# Shaping a nanobody against a bacterial GIY-YIG protein

How can a nanobody grip a surface that mixes greasy side chains, charges and exposed strand backbone? Each asks for different chemistry in a small space. That is the problem posed by this site on a bacterial GIY-YIG domain-containing protein.

Target sequence: MAEEKTWWLYIVETESGKLYTGITTDVDRRFHEHFDKNNSRGAKFFRSDPAKAVVYTEPCVDRADASKREYVVKKMSRLKKTQMIAGT

Starting nanobody: QVQLVESGGGLVQAGGTLKLSCAASGSISSLLDMAWYRQAPGKQRELVASINRNGRAGYADSVKGRFTISKDNAENTLYLRMNSLKPEDTAVYYCKAMRASRGGLSTYWGQGTQVTVSS

All structures and outcomes here are computed predictions, untested by experiment. Residues are numbered sequentially along each chain, without an antibody numbering scheme, and every replacement is in the binder.

## 1. Asn52Lys

In CDR2, Asn52 hydrogen-bonds to target Tyr56 and the Thr57 backbone and rests against Pro59. How does Asn52Lys change affinity?

Prediction: Affinity falls, and no reliable binding pose emerges. Lysine probably cannot reproduce the short amide's hydrogen bonds, so the starting design stays.

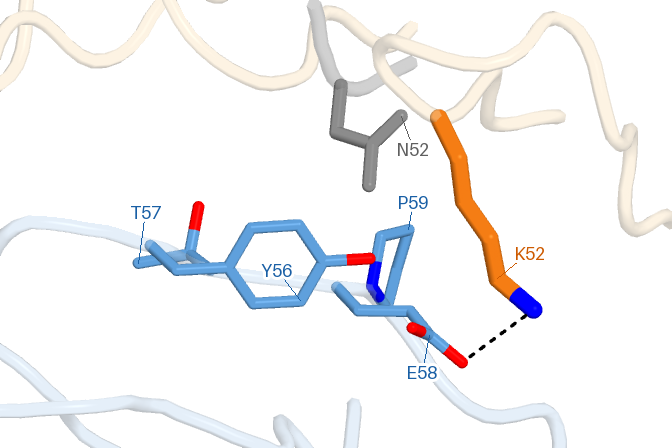
Asn52Lys beside target Tyr56, Thr57, Glu58 and Pro59, with the old side chain gray, the new one orange and target residues blue. Only one of the repeated predictions is pictured each time, with dashes for its possible hydrogen bonds; the description keeps to bonds found in a majority of the models.

## 2. Ala100Gly

Ala100, in CDR3, grazes target Val54. True or false: Ala100Gly costs some binding.

Prediction: False; binding improves greatly, and this becomes the best design so far. Glycine still grazes Val54, while binder Arg53 gains a hydrogen bond to the target's Ile85 backbone. Extra room or backbone freedom may let the loop settle.

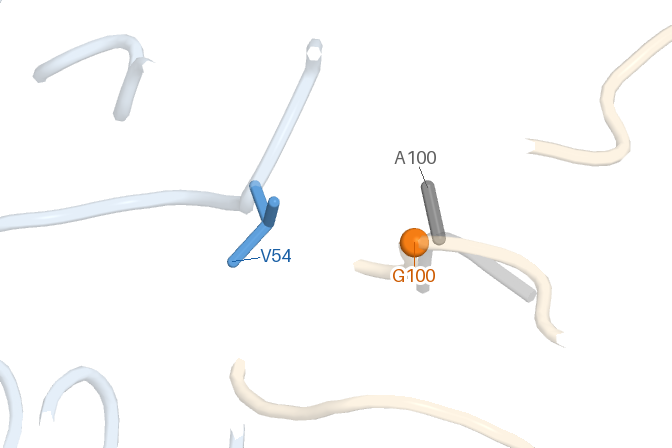
Ala100Gly beside target Val54.

## 3. Gly100Tyr

Gly100 has only that light contact with target Val54. Does Gly100Tyr make the binder less effective?

Prediction: Yes, far less effective, with no dependable pose. The aromatic ring probably has no room so near the target strand.

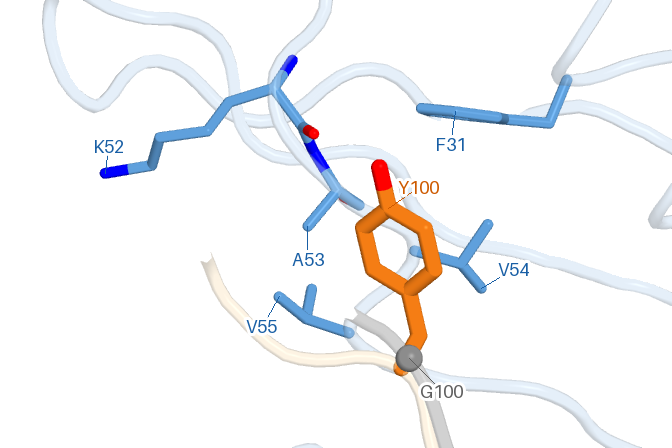
Gly100Tyr overlaid on the earlier design's pose, with target Phe31, Lys52, Ala53, Val54 and Val55.

## 4. Gly100Arg

Gly100Arg puts a flexible, charged chain at the same spot by target Val54. Is this variant tighter or looser than the best design so far?

Prediction: Much looser, again without a convincing pose. Alanine, tyrosine and arginine all trail glycine, suggesting a need for minimal bulk or an unusual backbone bend. Gly100 stays.

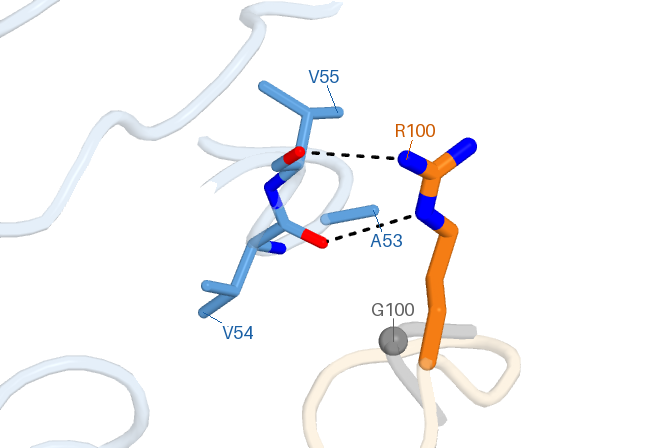
Gly100Arg near target Ala53, Val54 and Val55.

## 5. Ser101Asp/Leu105Phe

In CDR3, Ser101 brushes target Lys52 and Ala53, while Leu105 nestles against Val27, Asp28 and Val54. What does Ser101Asp/Leu105Phe do to affinity?

Prediction: Affinity falls, and neither replacement is kept. Both new residues retain the old partners, though binder Ser50 loses contact with target Trp8. The ring may fit poorly or the charge may be unwelcome; their effects cannot be separated.

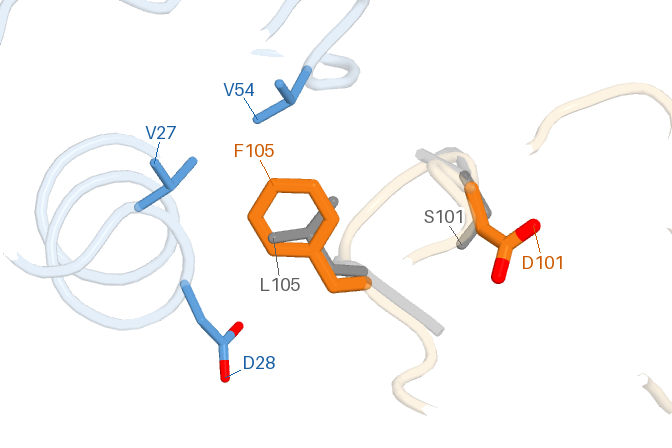
Leu105Phe, made with Ser101Asp, near target Val27, Asp28 and Val54.

## 6. Asn54Val

Asn54, in CDR2, hydrogen-bonds to target Tyr56 and the Met84 backbone. True or false: Asn54Val sacrifices some binding.

Prediction: True, binding is lost, so Asn54 stays. Valine leans on Tyr56, but its side chain cannot hydrogen-bond, which probably explains the decline. Binder Asp33 and Ser50 also lose their packing with target Thr57 and Trp8, respectively.

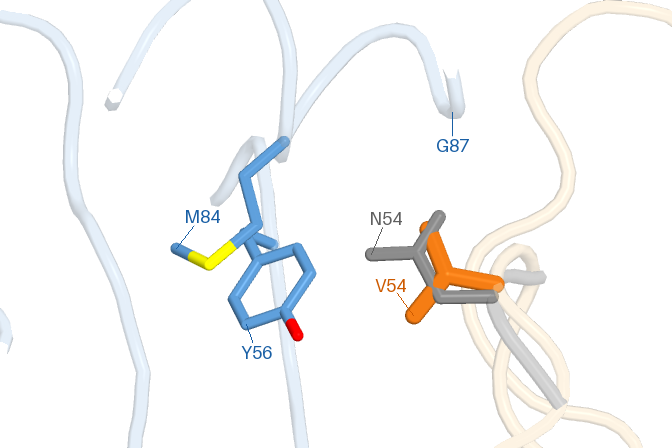
Asn54Val near target Tyr56, Met84 and Gly87.

## 7. Leu105His

Leu105 sits against target Val27, Asp28 and Val54. Does Leu105His leave the binder less effective?

Prediction: Yes, markedly so, and the complex has no trustworthy pose. The two valines likely suit a nonpolar, aliphatic partner better than a polar ring. Leu105 remains.

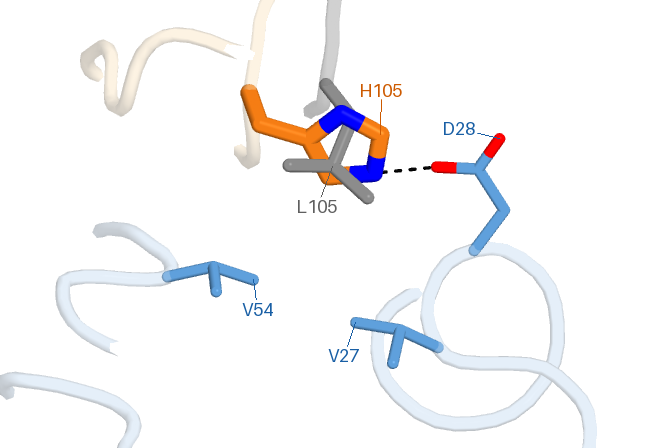
Leu105His near target Val27, Asp28 and Val54.

## 8. Gly104Arg/Thr107Ser

In CDR3, Gly104 skims target Phe31, and Thr107 has no lasting target contact. Is the Gly104Arg/Thr107Ser variant tighter or looser than the best design so far?

Prediction: Tighter, and both replacements carry forward. Arg104 still only skims Phe31 and Ser107 finds no steady partner, so the contacts neither explain the gain nor show which replacement matters.

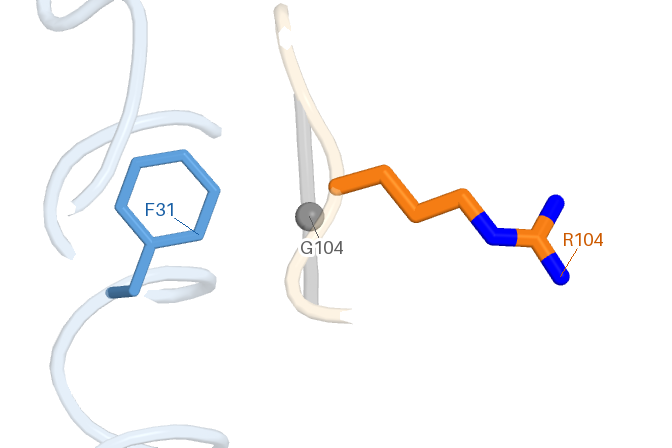
Gly104Arg beside target Phe31.

## 9. Gly58Phe/Arg104Gly

Gly58, in CDR2, lightly touches target Pro59, as Arg104 does target Phe31. How does affinity respond to Gly58Phe/Arg104Gly?

Prediction: Affinity drops, and the pair is discarded. Phe58 lies against target Thr6, Pro59 and Val61, while Gly104 brushes Phe31 and His32. Losing the arginine may outweigh the added packing, or the ring itself may be unfavorable.

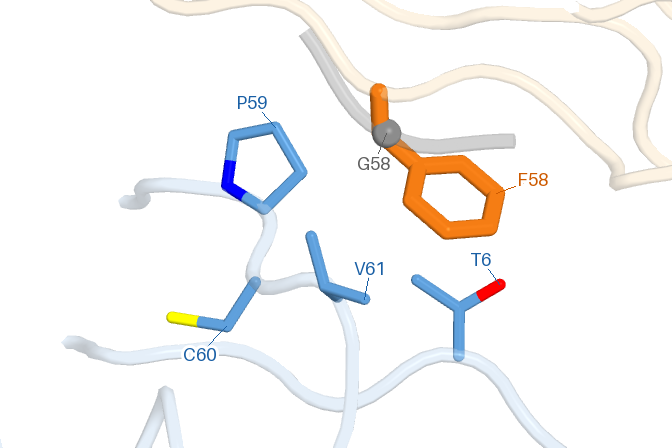
Gly58Phe near target Thr6, Pro59, Cys60 and Val61.

## 10. Arg102Ile

Arg102, in CDR3, forms a salt bridge with target Glu15 and lies against the similarly charged Lys52. True or false: Arg102Ile costs some binding.

Prediction: False; binding is about the same, and the best design so far stands. Isoleucine keeps the Lys52 contact. Losing the salt bridge may be offset by relief from repulsion.

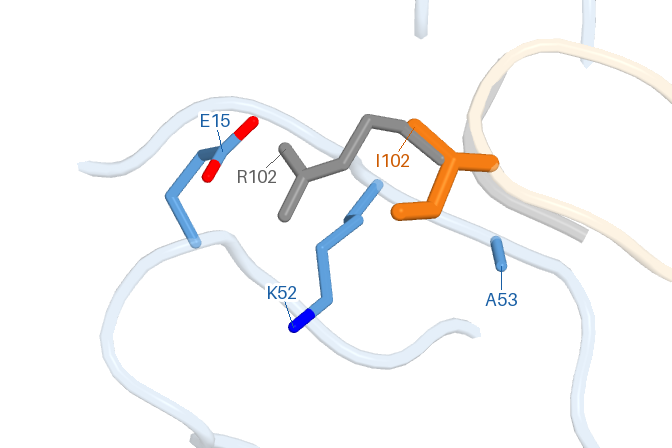
Arg102Ile near target Glu15, Lys52 and Ala53.

## 11. Gly103Glu

Gly103, in CDR3, makes a backbone-to-backbone hydrogen bond with target Lys52. Does Gly103Glu make the binder less effective?

Prediction: Yes, by a wide margin, and no credible pose is found. A side chain may crowd the target or disturb the loop shape behind that bond, despite glutamate's potential attraction to lysine. Gly103 stays.

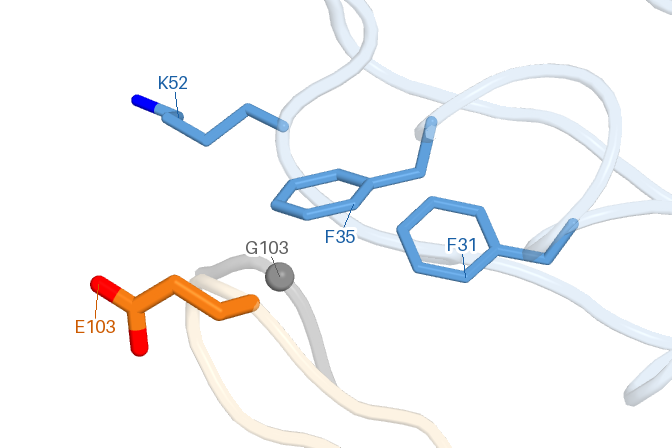
Gly103Glu near target Phe31, Phe35 and Lys52.

## 12. Arg102Thr

Arg102 still pairs with target Glu15 and rests on Lys52. Is the Arg102Thr variant tighter or looser than the best design so far?

Prediction: Neither; affinity roughly matches, and arginine is kept. Threonine, like isoleucine, contacts Lys52 without a salt bridge, suggesting that the charge brings little net benefit.

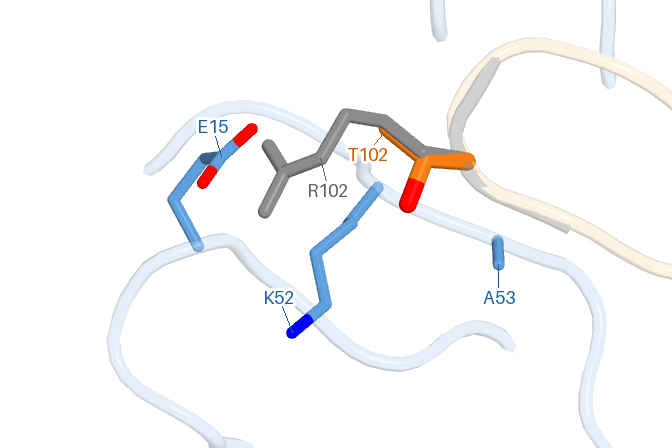
Arg102Thr near target Glu15, Lys52 and Ala53.

## 13. Ser50Arg

Ser50, in CDR2, sits against target Trp8. What happens to affinity with Ser50Arg?

Prediction: Affinity holds about steady, so serine stays. Arginine touches target Thr6, Trp8 and Pro59 and hydrogen-bonds to the Trp7 and Cys60 backbones. Binder Asn52 and Arg56 gain contact with Pro59, though Arg56 stops packing against target Arg69. The cost of immobilizing and partly burying a long, charged chain may cancel the gains.

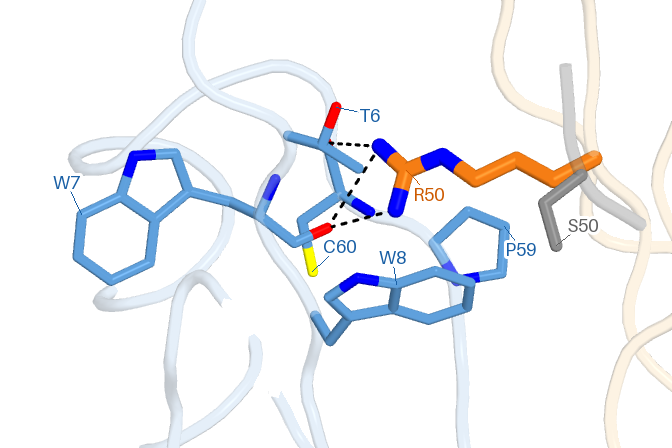
Ser50Arg among target Thr6, Trp7, Trp8, Pro59 and Cys60.

## 14. Arg56Lys

Arg56, in CDR2, lies against target Glu58 and Arg69, forming a salt bridge with the glutamate. True or false: Arg56Lys gives up some binding.

Prediction: True, binding weakens, and Arg56 remains. Lysine keeps the salt bridge and the nearby like charge but loses the packing with Arg69, which arginine's flat end may supply better. Elsewhere, binder Asn52 and Asp61 gain contacts with target Pro59 and Glu4, while Asp33 loses its packing with Thr57.

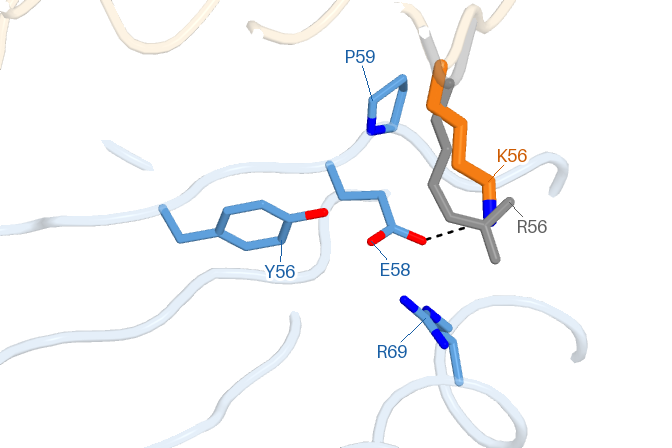
Arg56Lys near target Tyr56, Glu58, Pro59 and Arg69.

## 15. Ser50Gly

Ser50 still meets target Trp8. Does Ser50Gly render the binder less effective?

Prediction: Yes, less effective, so it is dropped. Glycine only grazes Trp8 and Pro59. Binder Asn52 gains contact with Pro59, but Asp33, Arg53 and Arg56 lose interactions with target Thr57, Ile85 and Arg69, respectively. Since serine and arginine both serve, some side chain against Trp8 seems useful.

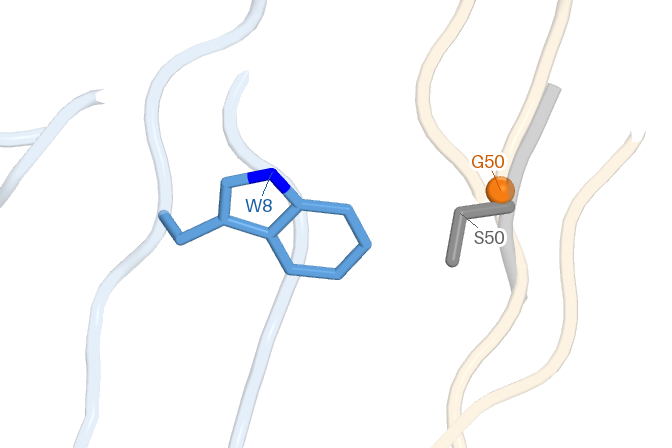
Ser50Gly beside target Trp8.

## 16. Met98Arg

Met98, in CDR3, makes glancing contact with target Thr57. Is the Met98Arg variant tighter or looser than the best design so far?

Prediction: Much tighter, and it is adopted. Arginine forms a salt bridge with target Asp28, the likely source of the gain. Binder Leu32 and Asn52 pick up contacts with target Thr57 and Pro59, while Asp33 and Arg56 lose packing with Thr57 and Arg69.

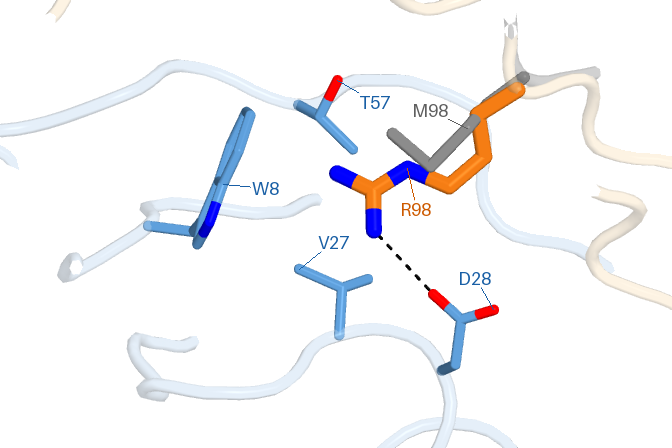
Met98Arg near target Trp8, Val27, Asp28 and Thr57.

## What does this target want from a binder?

The best design overall carries Met98Arg/Ala100Gly/Gly104Arg/Thr107Ser. It is predicted to bind far better than the starting nanobody, with a confidently modelled interface.

Final nanobody: QVQLVESGGGLVQAGGTLKLSCAASGSISSLLDMAWYRQAPGKQRELVASINRNGRAGYADSVKGRFTISKDNAENTLYLRMNSLKPEDTAVYYCKARRGSRGRLSSYWGQGTQVTVSS

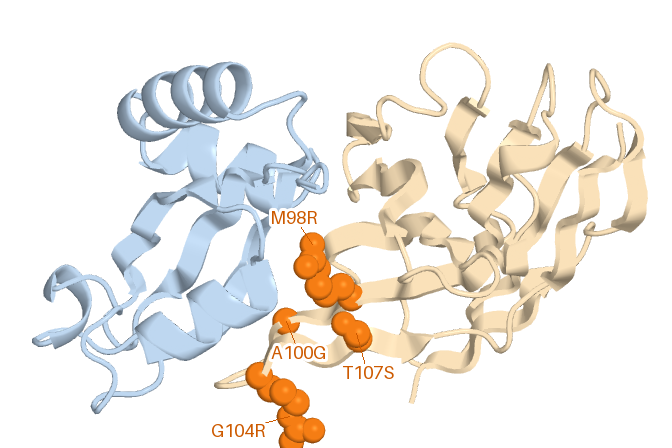
The final complex, with the target pale blue, the binder pale orange and side chains that differ from the start as orange spheres.

In CDR3, the predictions favor arginine at 98 to reach target Asp28, glycine at 100 and 103 beside the target strand, and leucine at 105 against Val27 and Val54. Arg104 and Ser107 are favored as a pair, while position 102 tolerates arginine, isoleucine or threonine.

In CDR2, they favor asparagines at 52 and 54 for hydrogen bonding, arginine over lysine at 56 opposite target Glu58, and a side chain at 50 against Trp8. Binder Leu32, Asp33, Leu47, Arg53 and Asp61 also contact the target, but their alternatives are untested.

The predictions argue against bulk at 100, glutamate at 103, histidine at 105 and giving up CDR2's hydrogen-bonding amides. They also caution against adding contacts for their own sake, since a larger footprint does not always bring higher predicted affinity.